# Shaping a minibinder against ribosomal silencing factor RsfS

A tryptophan on a strand of the bacterial ribosomal silencing factor RsfS marked the site studied here, a patch of aromatic and aliphatic side chains interspersed with charged ones. A 69-residue minibinder addressed this target mainly through its first and third helices.

Target sequence: MKSKQIDINDSNSIAKLVVKSMLDKKATDIKIIYVEKLTTLTDIFIVCTSDSDPQSKAITNHIKDNISDYGIKPIHIEGFQFLKWVLMDYINVTINIFNKEYREFYNVERLWGDAKIETVKESIQK

Starting binder: SIKDVSRLMRLILEAAKNKDPPGGEPNREALRETIEELEGMLPILRESGMYNAVEVVSEMLEEYRRLAQ

This is the structural model for those sequences.
Amino acid sequence: MKSKQIDINDSNSIAKLVVKSMLDKKATDIKIIYVEKLTTLTDIFIVCTSDSDPQSKAITNHIKDNISDYGIKPIHIEGFQFLKWVLMDYINVTINIFNKEYREFYNVERLWGDAKIETVKESIQK
Amino acid sequence: SIKDVSRLMRLILEAAKNKDPPGGEPNREALRETIEELEGMLPILRESGMYNAVEVVSEMLEEYRRLAQ
């Protein structure tokens, strides 16, 4: 187990770990949204798409497990019984896992239209 | 703030759950309560300069109000 080298305020390091965890479980359409205008600290909003309920569970649990290796826990997880949309709150990083229908319908990127958006490249197709 | 972002997303998620519950019929009373909270957020979003969020939330509220009638 790695010693703690990531602090809860290191939003960029947490975001990298989240994105890796999403890719490990084959999440698609991963975007990182930098919402700096809203706080005195950098807020990062990460979104991805899941193809199934089991995949949504796997992505959520994998994110939680990988971040917990650094002694960091989410302050809230919402929608884990619903699974069409799971929200994980890590204070300065907010993670959203959508099924495809909900990803298209809610199109949450529009909420942050002026924010910098980074699209994560998928290395291997499904 | 981060709390405002988290609260906004939580409210939108709560509305999504109430318009599409397991029984298939919208939970109209719960949706009305969430509509009121989202309406209360509009001035906060506007004061923060989050005008795209104001526009998107306003569009969602129009749909949620129809479902809650």

All structures and effects on binding were computed, and none was tested by experiment. A script chose the substitutions, applying them to the best design so far, called the current lead.

## Variant 1

Binder leucine 13 was changed to lysine, glutamate 14 to aspartate and asparagine 52 to phenylalanine. Leu13 had rested against target Glu78, Phe82 and Trp85, Glu14 lay near target Glu78, and Asn52 touched target Gly113.

Following these substitutions, the complex was predicted to be less stable. The binder could not be placed reliably. A charge beside the aromatic rings may have been costly, but the three effects were not separable.

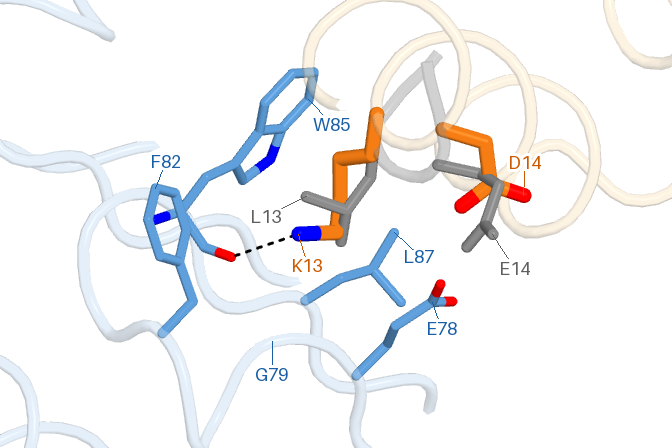
Leucine 13 to lysine and glutamate 14 to aspartate, with old side chains gray, new ones orange, and target residues including Glu78, Phe82 and Trp85 blue. Throughout, dashed lines are the polar contacts of just the one model drawn; the text counts only contacts that most of the models share.

## Variant 2

This variant changed serine 6 to aspartate, alanine 53 to tyrosine and tyrosine 64 to isoleucine. Ser6 had hydrogen-bonded to target Asp89, Ala53 sat against target Leu111 with a hydrogen bond between their backbones, and Tyr64 grazed target Tyr106.

In predicted binding, the current lead held a large advantage. No dependable arrangement emerged, although repulsion from Asp89 and crowding at the backbone contact were plausible causes.

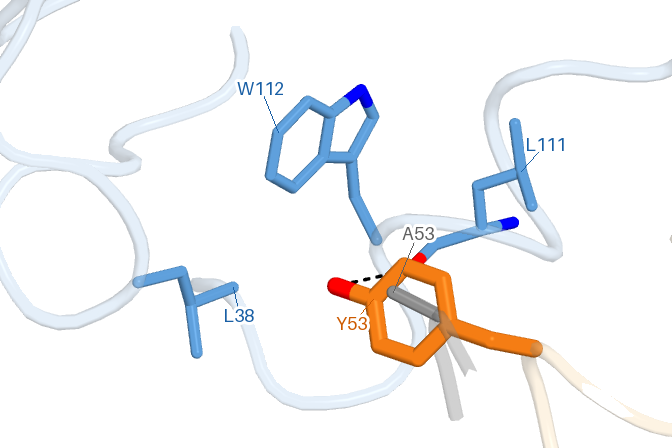
Alanine 53 to tyrosine, beside target Leu38, Leu111 and Trp112.

## Variant 3

The substitutions were serine 1 to threonine, aspartate 20 to glutamate and methionine 60 to serine. Asp20, in a loop, had hydrogen-bonded to target Tyr102, while Ser1 and Met60 brushed target Thr39 and Tyr106, respectively.

Once these were introduced, the design became a weaker binder in the model, and its position was uncertain. The longer acid might have fitted Tyr102 poorly, but it was not tested alone.

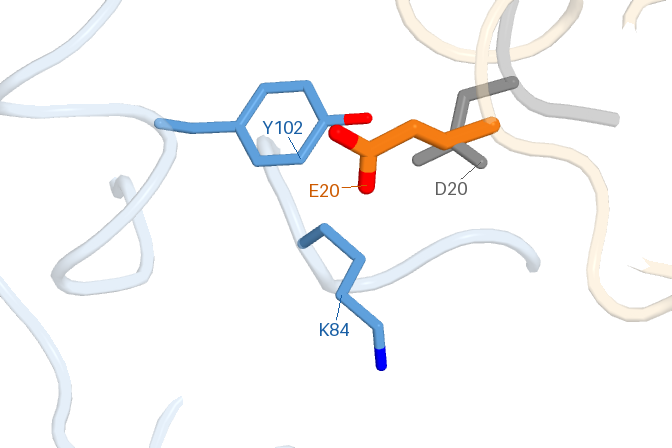
Aspartate 20 to glutamate, near target Lys84 and Tyr102.

## Variant 4

Isoleucine 12 was changed to arginine, leucine 13 to valine and aspartate 20 to arginine. Ile12 had contacted target Trp85, Tyr106 and Leu111, Leu13 shared that tryptophan, and Asp20 bonded to target Tyr102.

For this variant, predicted affinity fell far below that of the current lead. Its contacts could not be trusted, but burying arginine among hydrophobic groups was one likely penalty.

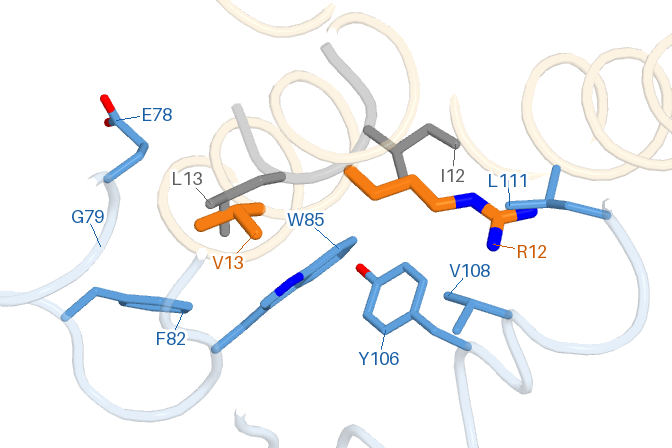
Isoleucine 12 to arginine and leucine 13 to valine, overlaid on the earlier pose near target Phe82, Trp85, Tyr106 and Leu111.

## Variant 5

In the third helix, valine 57 was changed to isoleucine. The valine had only skimmed target Leu111.

The main finding was that the substitution left the predicted interaction about the same. Ile57 settled against Leu111, but that target residue lost its contact with binder Ile12 and its backbone bond to binder Ala53. Gain and loss may have cancelled.

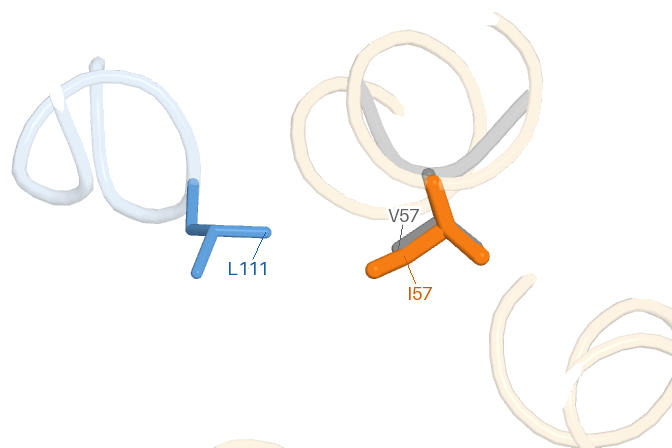
Valine 57 to isoleucine, beside target Leu111.

## Variant 6

Glutamate 14, in the first helix, was changed to aspartate alone. Its negative charge had lain close to that of target Glu78.

Following the substitution, the modelled complex was about equally stable. Asp14 made no lasting target contact, and binder Ile12 lost touch with target Leu111. Shortening the side chain while keeping its charge apparently achieved little.

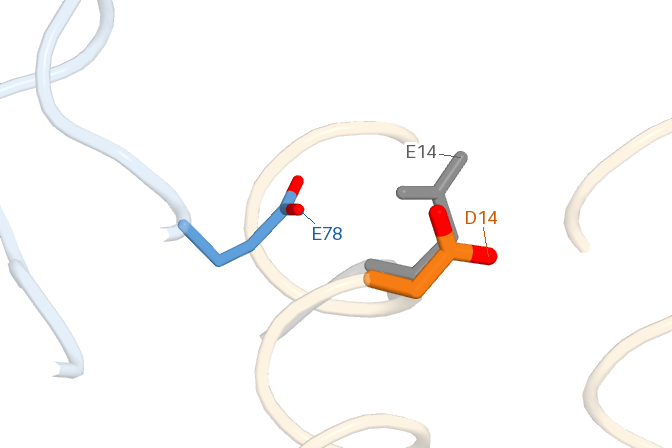
Glutamate 14 to aspartate, near target Glu78.

## Variant 7

Glutamate 14 was next changed to arginine, reversing the charge beside target Glu78.

Against the current lead, the advantage in predicted binding went to the variant, which became the new lead. Arg14 formed no persistent contact, although binder Leu13 now reached target Leu87. Replacing repulsion with a diffuse attraction probably helped, which would also explain why aspartate had not.

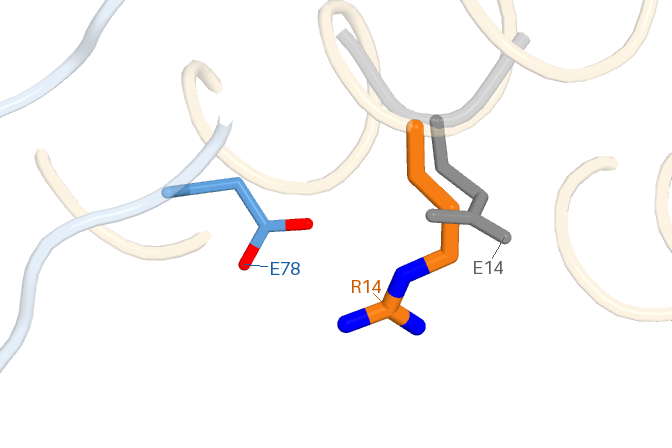
Glutamate 14 to arginine, near target Glu78.

## Variant 8

Methionine 9 was changed to valine. From the first helix, the methionine had reached target Phe45, Trp85, Val108, Leu111 and Trp112.

With valine introduced, the design was expected to bind more weakly. Val9 touched target Phe45, Leu87 and Trp112, while binder Leu13 lost Leu87. A short, branched side chain presumably could not fill the space that flexible methionine had occupied.

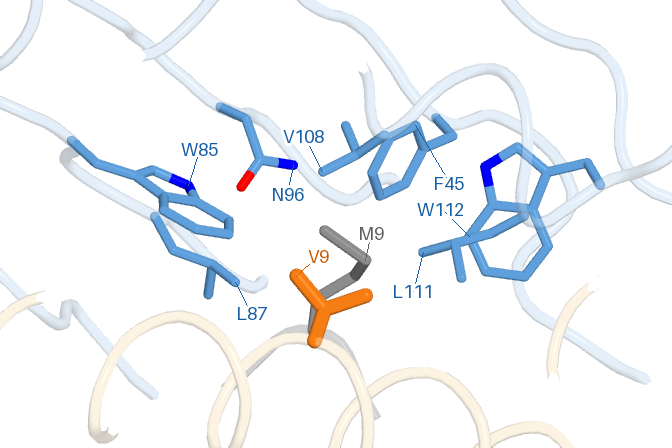
Methionine 9 to valine, among target Phe45, Trp85, Leu87, Val108, Leu111 and Trp112.

## Variant 9

This variant changed leucine 8 to alanine, aspartate 20 to isoleucine and alanine 53 to glutamate. In the current lead, Leu8 lay against target Trp112, Asp20 paired with target Lys84 and Tyr102, and Ala53 bonded to the backbone of target Leu111.

Computed affinity fell steeply, and no reliable binding geometry was found. Lost packing, lost polar bonds and a charge in a confined spot could each have contributed.

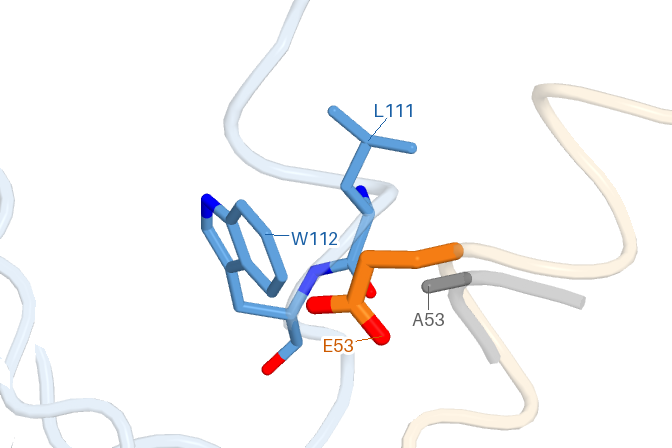
Alanine 53 to glutamate, overlaid on the earlier pose beside target Leu111 and Trp112.

## Variant 10

Leucine 13 was changed to asparagine. In the current lead, the leucine lay across target Glu78, Trp85 and Leu87.

The essential result was a weaker predicted interaction. Asn13 kept Glu78 and Trp85 and hydrogen-bonded to the tryptophan's backbone, but lost Leu87. Binder Asp20 also lost its salt bridge to target Lys84. The new bond probably failed to repay the loss of hydrophobic contact and the cost of stripping water from an amide.

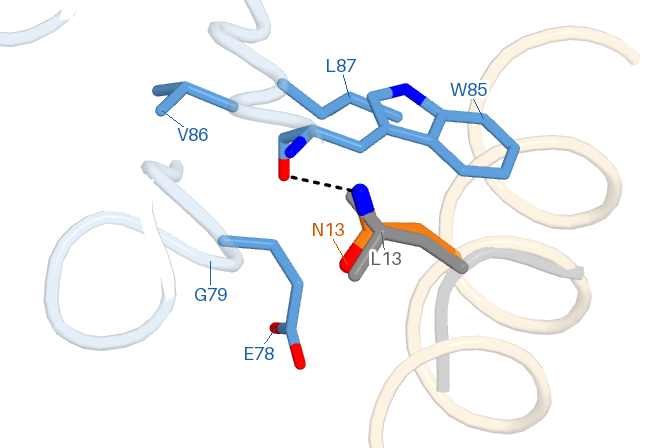
Leucine 13 to asparagine, beside target Glu78, Trp85 and Leu87.

## Variant 11

Lysine 17, in the first helix, was changed to glutamate. It had formed a salt bridge with target Glu78 and leaned on target Phe82.

Following this reversal, the complex was predicted to be about as stable as before. Glu17 retained Phe82, but the bridge disappeared, as did that between binder Asp20 and target Lys84. These pairs may have contributed little, as is common when water competes for charges.

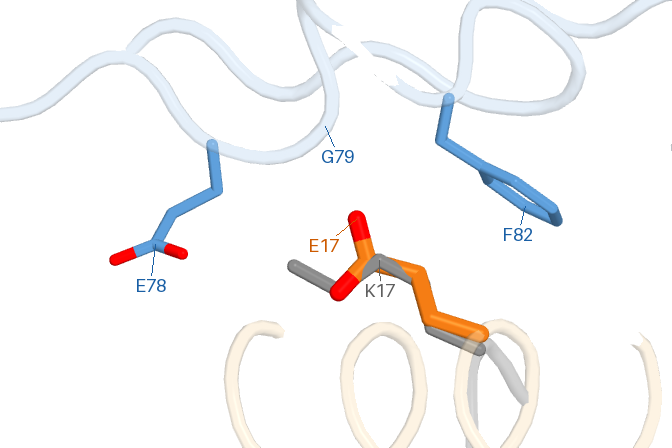
Lysine 17 to glutamate, near target Glu78 and Phe82.

## Variant 12

Glutamate 63, a third-helix residue with no consistent target partner, was changed to aspartate.

In predicted binding, variant and current lead tied. Asp63 likewise found no partner, and binder Ile12 slipped from target Leu111. A conservative change outside the interface presumably had little to disturb.

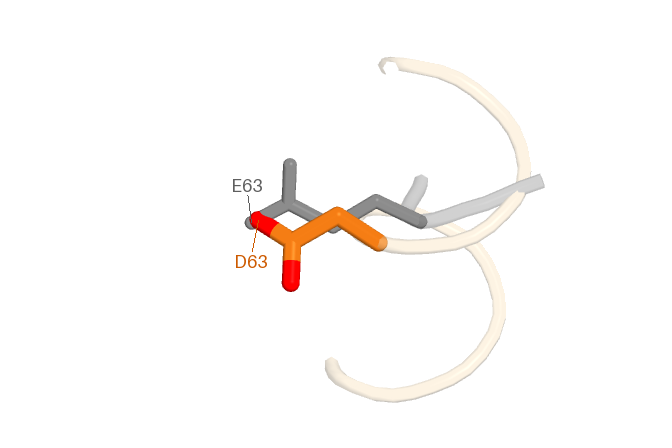
Glutamate 63 to aspartate, with no target residue near enough to be drawn.

## Variant 13

Valine 5, in the first helix, was changed to glycine. It had contacted target Asp43, Phe45 and Trp112.

With glycine in place, the modelled design was neither a tighter nor a weaker binder. Gly5 scarcely reached the two rings, and binder Met9 and Ile12 lost some packing. New contacts may have compensated: binder Asn52 hydrogen-bonded to target Asp114, binder Glu55 formed a salt bridge with target Arg110, and binder Met60 met target Tyr106.

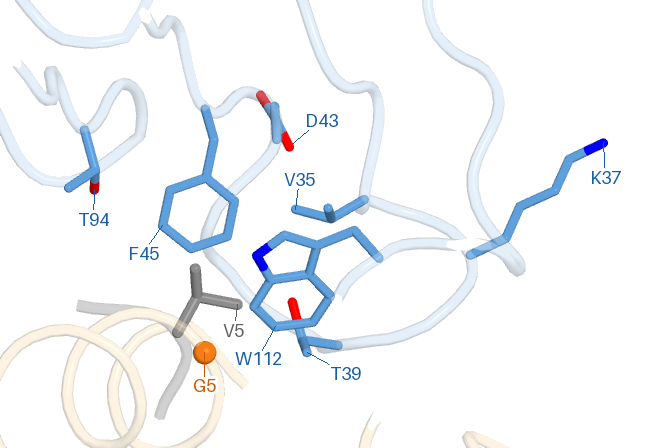
Valine 5 to glycine, near target Asp43, Phe45 and Trp112.

## Variant 14

The substitutions were leucine 11 to isoleucine, aspartate 20 to valine and asparagine 52 to glutamine. Leu11 had no regular partner, Asp20 engaged target Lys84 and Tyr102, and Asn52 touched target Gly113.

For this variant, predicted affinity dropped sharply. Ile11 remained unengaged, Gln52 kept Gly113, and Val20 lost both polar bonds. Binder Pro22 gained target Phe105, but binder Ser6 and Ala53 lost their hydrogen bonds and binder Ile12 left target Leu111. This suggested widespread disturbance, attributable to no single substitution.

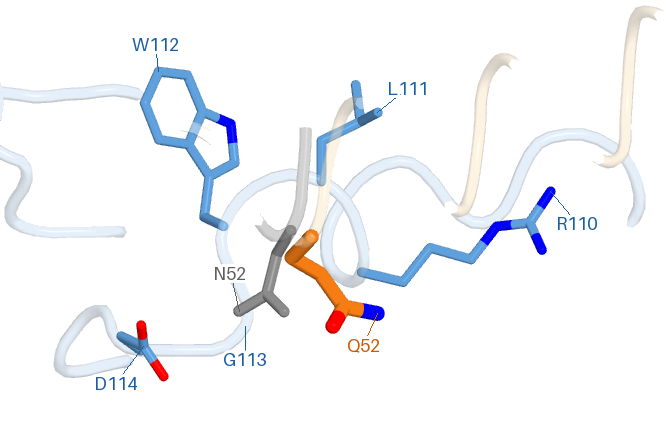
Asparagine 52 to glutamine, near target Trp112, Gly113 and Asp114.

## Variant 15

Isoleucine 2, in the binder's opening loop, was changed to arginine. It had rested on target Asp43 and Asn92.

The point to note was that predicted binding stayed essentially unchanged. Arg2 lay against target Leu41 instead, apparently trading one peripheral contact for another, and the variant was set aside.

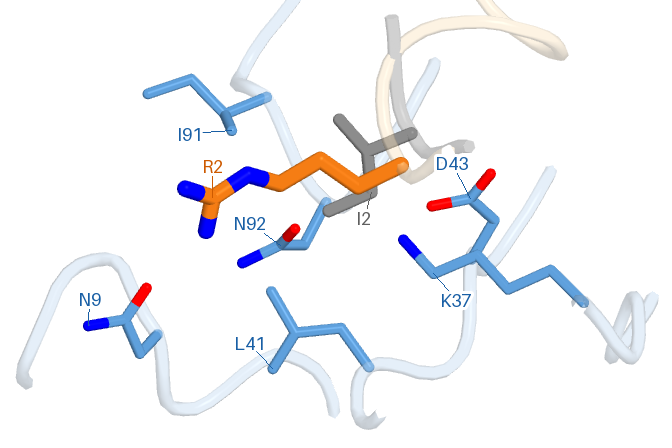
Isoleucine 2 to arginine, near target Leu41, Asp43 and Asn92.

## Variant 16

Alanine 16, late in the first helix, was changed to proline. The alanine had nestled against target Trp85 and Tyr106.

Following the substitution, the complex was predicted to be far less stable, with no well-defined docking. Proline lacks the amide hydrogen needed beyond a helix's first turn, so it probably distorted this segment.

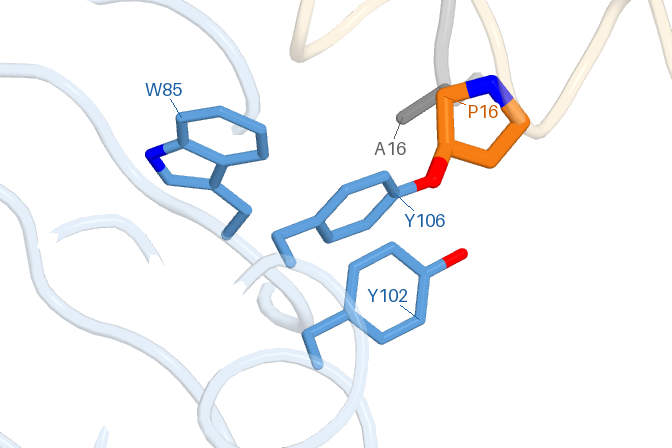
Alanine 16 to proline, beside target Trp85, Tyr102 and Tyr106.

## Variant 17

Aspartate 20 was changed to valine alone. It had made a salt bridge to target Lys84 and a hydrogen bond to target Tyr102.

The advantage in predicted binding went to the current lead. Val20 held no lasting contact, and binder Leu13 lost target Leu87. Because variant 11 had shed the Lys84 bridge without evident cost, the Tyr102 bond seemed the more important loss. The larger decline in variant 14 suggested that its other substitutions also mattered.

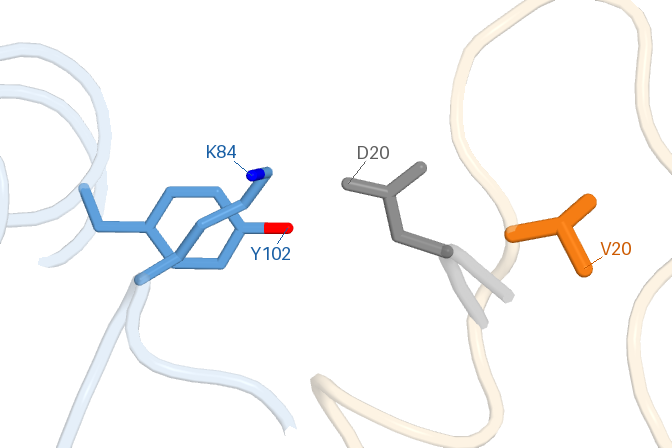
Aspartate 20 to valine, near target Lys84 and Tyr102.

## Variant 18

This variant changed isoleucine 2 to arginine, serine 6 to proline and glutamate 47 to aspartate. Ile2 had touched target Asp43 and Asn92, Ser6 hydrogen-bonded to target Asp89, and Glu47, in the second helix, had no regular partner.

Once these were introduced, the design became a tighter binder in the model and took the lead. Pro6 rested against Asp89, while Arg2 and Asp47 made only glancing contacts. Binder Ser48 gained a backbone hydrogen bond with target Leu38, and binder Met9 and Met50 reached target Leu87 and Lys37, respectively. Proline was perhaps accommodated because it lay early in the helix. Arg2 alone had been neutral, but the gain could not be assigned to any one substitution.

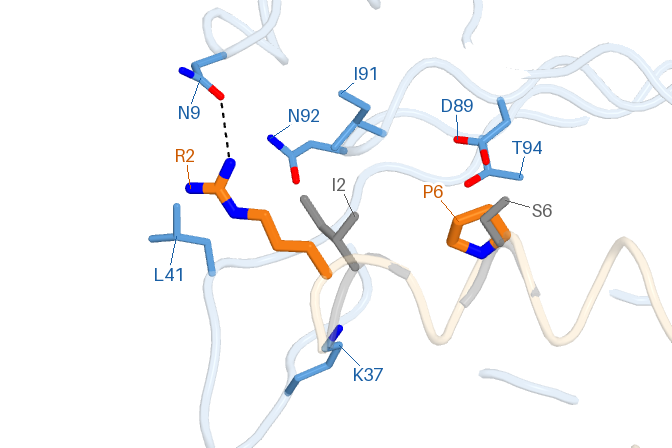
Isoleucine 2 to arginine and serine 6 to proline, near target Lys37, Leu41, Asp89 and Asn92.

## What the target wants from a binder

Variant 18 was the best design, with predicted binding far better than at the start. It carried glutamate 14 to arginine together with isoleucine 2 to arginine, serine 6 to proline and glutamate 47 to aspartate.

Final binder: SRKDVPRLMRLILRAAKNKDPPGGEPNREALRETIEELEGMLPILRDSGMYNAVEVVSEMLEEYRRLAQ

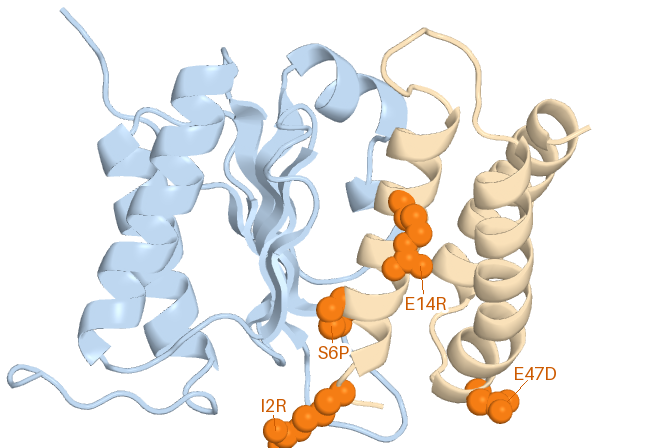
The final complex, with the target pale blue, the binder pale orange, and side chains that differ from the start as orange spheres.

The predictions favored a hydrophobic helical face over target Trp85, Leu111 and Trp112, with a long, flexible side chain at binder position 9, leucine at 13 and alanine at 16. They also favored aspartate at 20, within reach of target Tyr102, and arginine over an acid at 14, near target Glu78. A hydrophobic residue at binder position 12 and a small one at 53 appeared useful, although both were altered only in combinations.

Binder positions 2, 5, 17, 57 and 63 tolerated the single substitutions tried. The predictions argued against shortening the side chain at 9, making 13 polar, making 20 hydrophobic, or placing proline late in the first helix.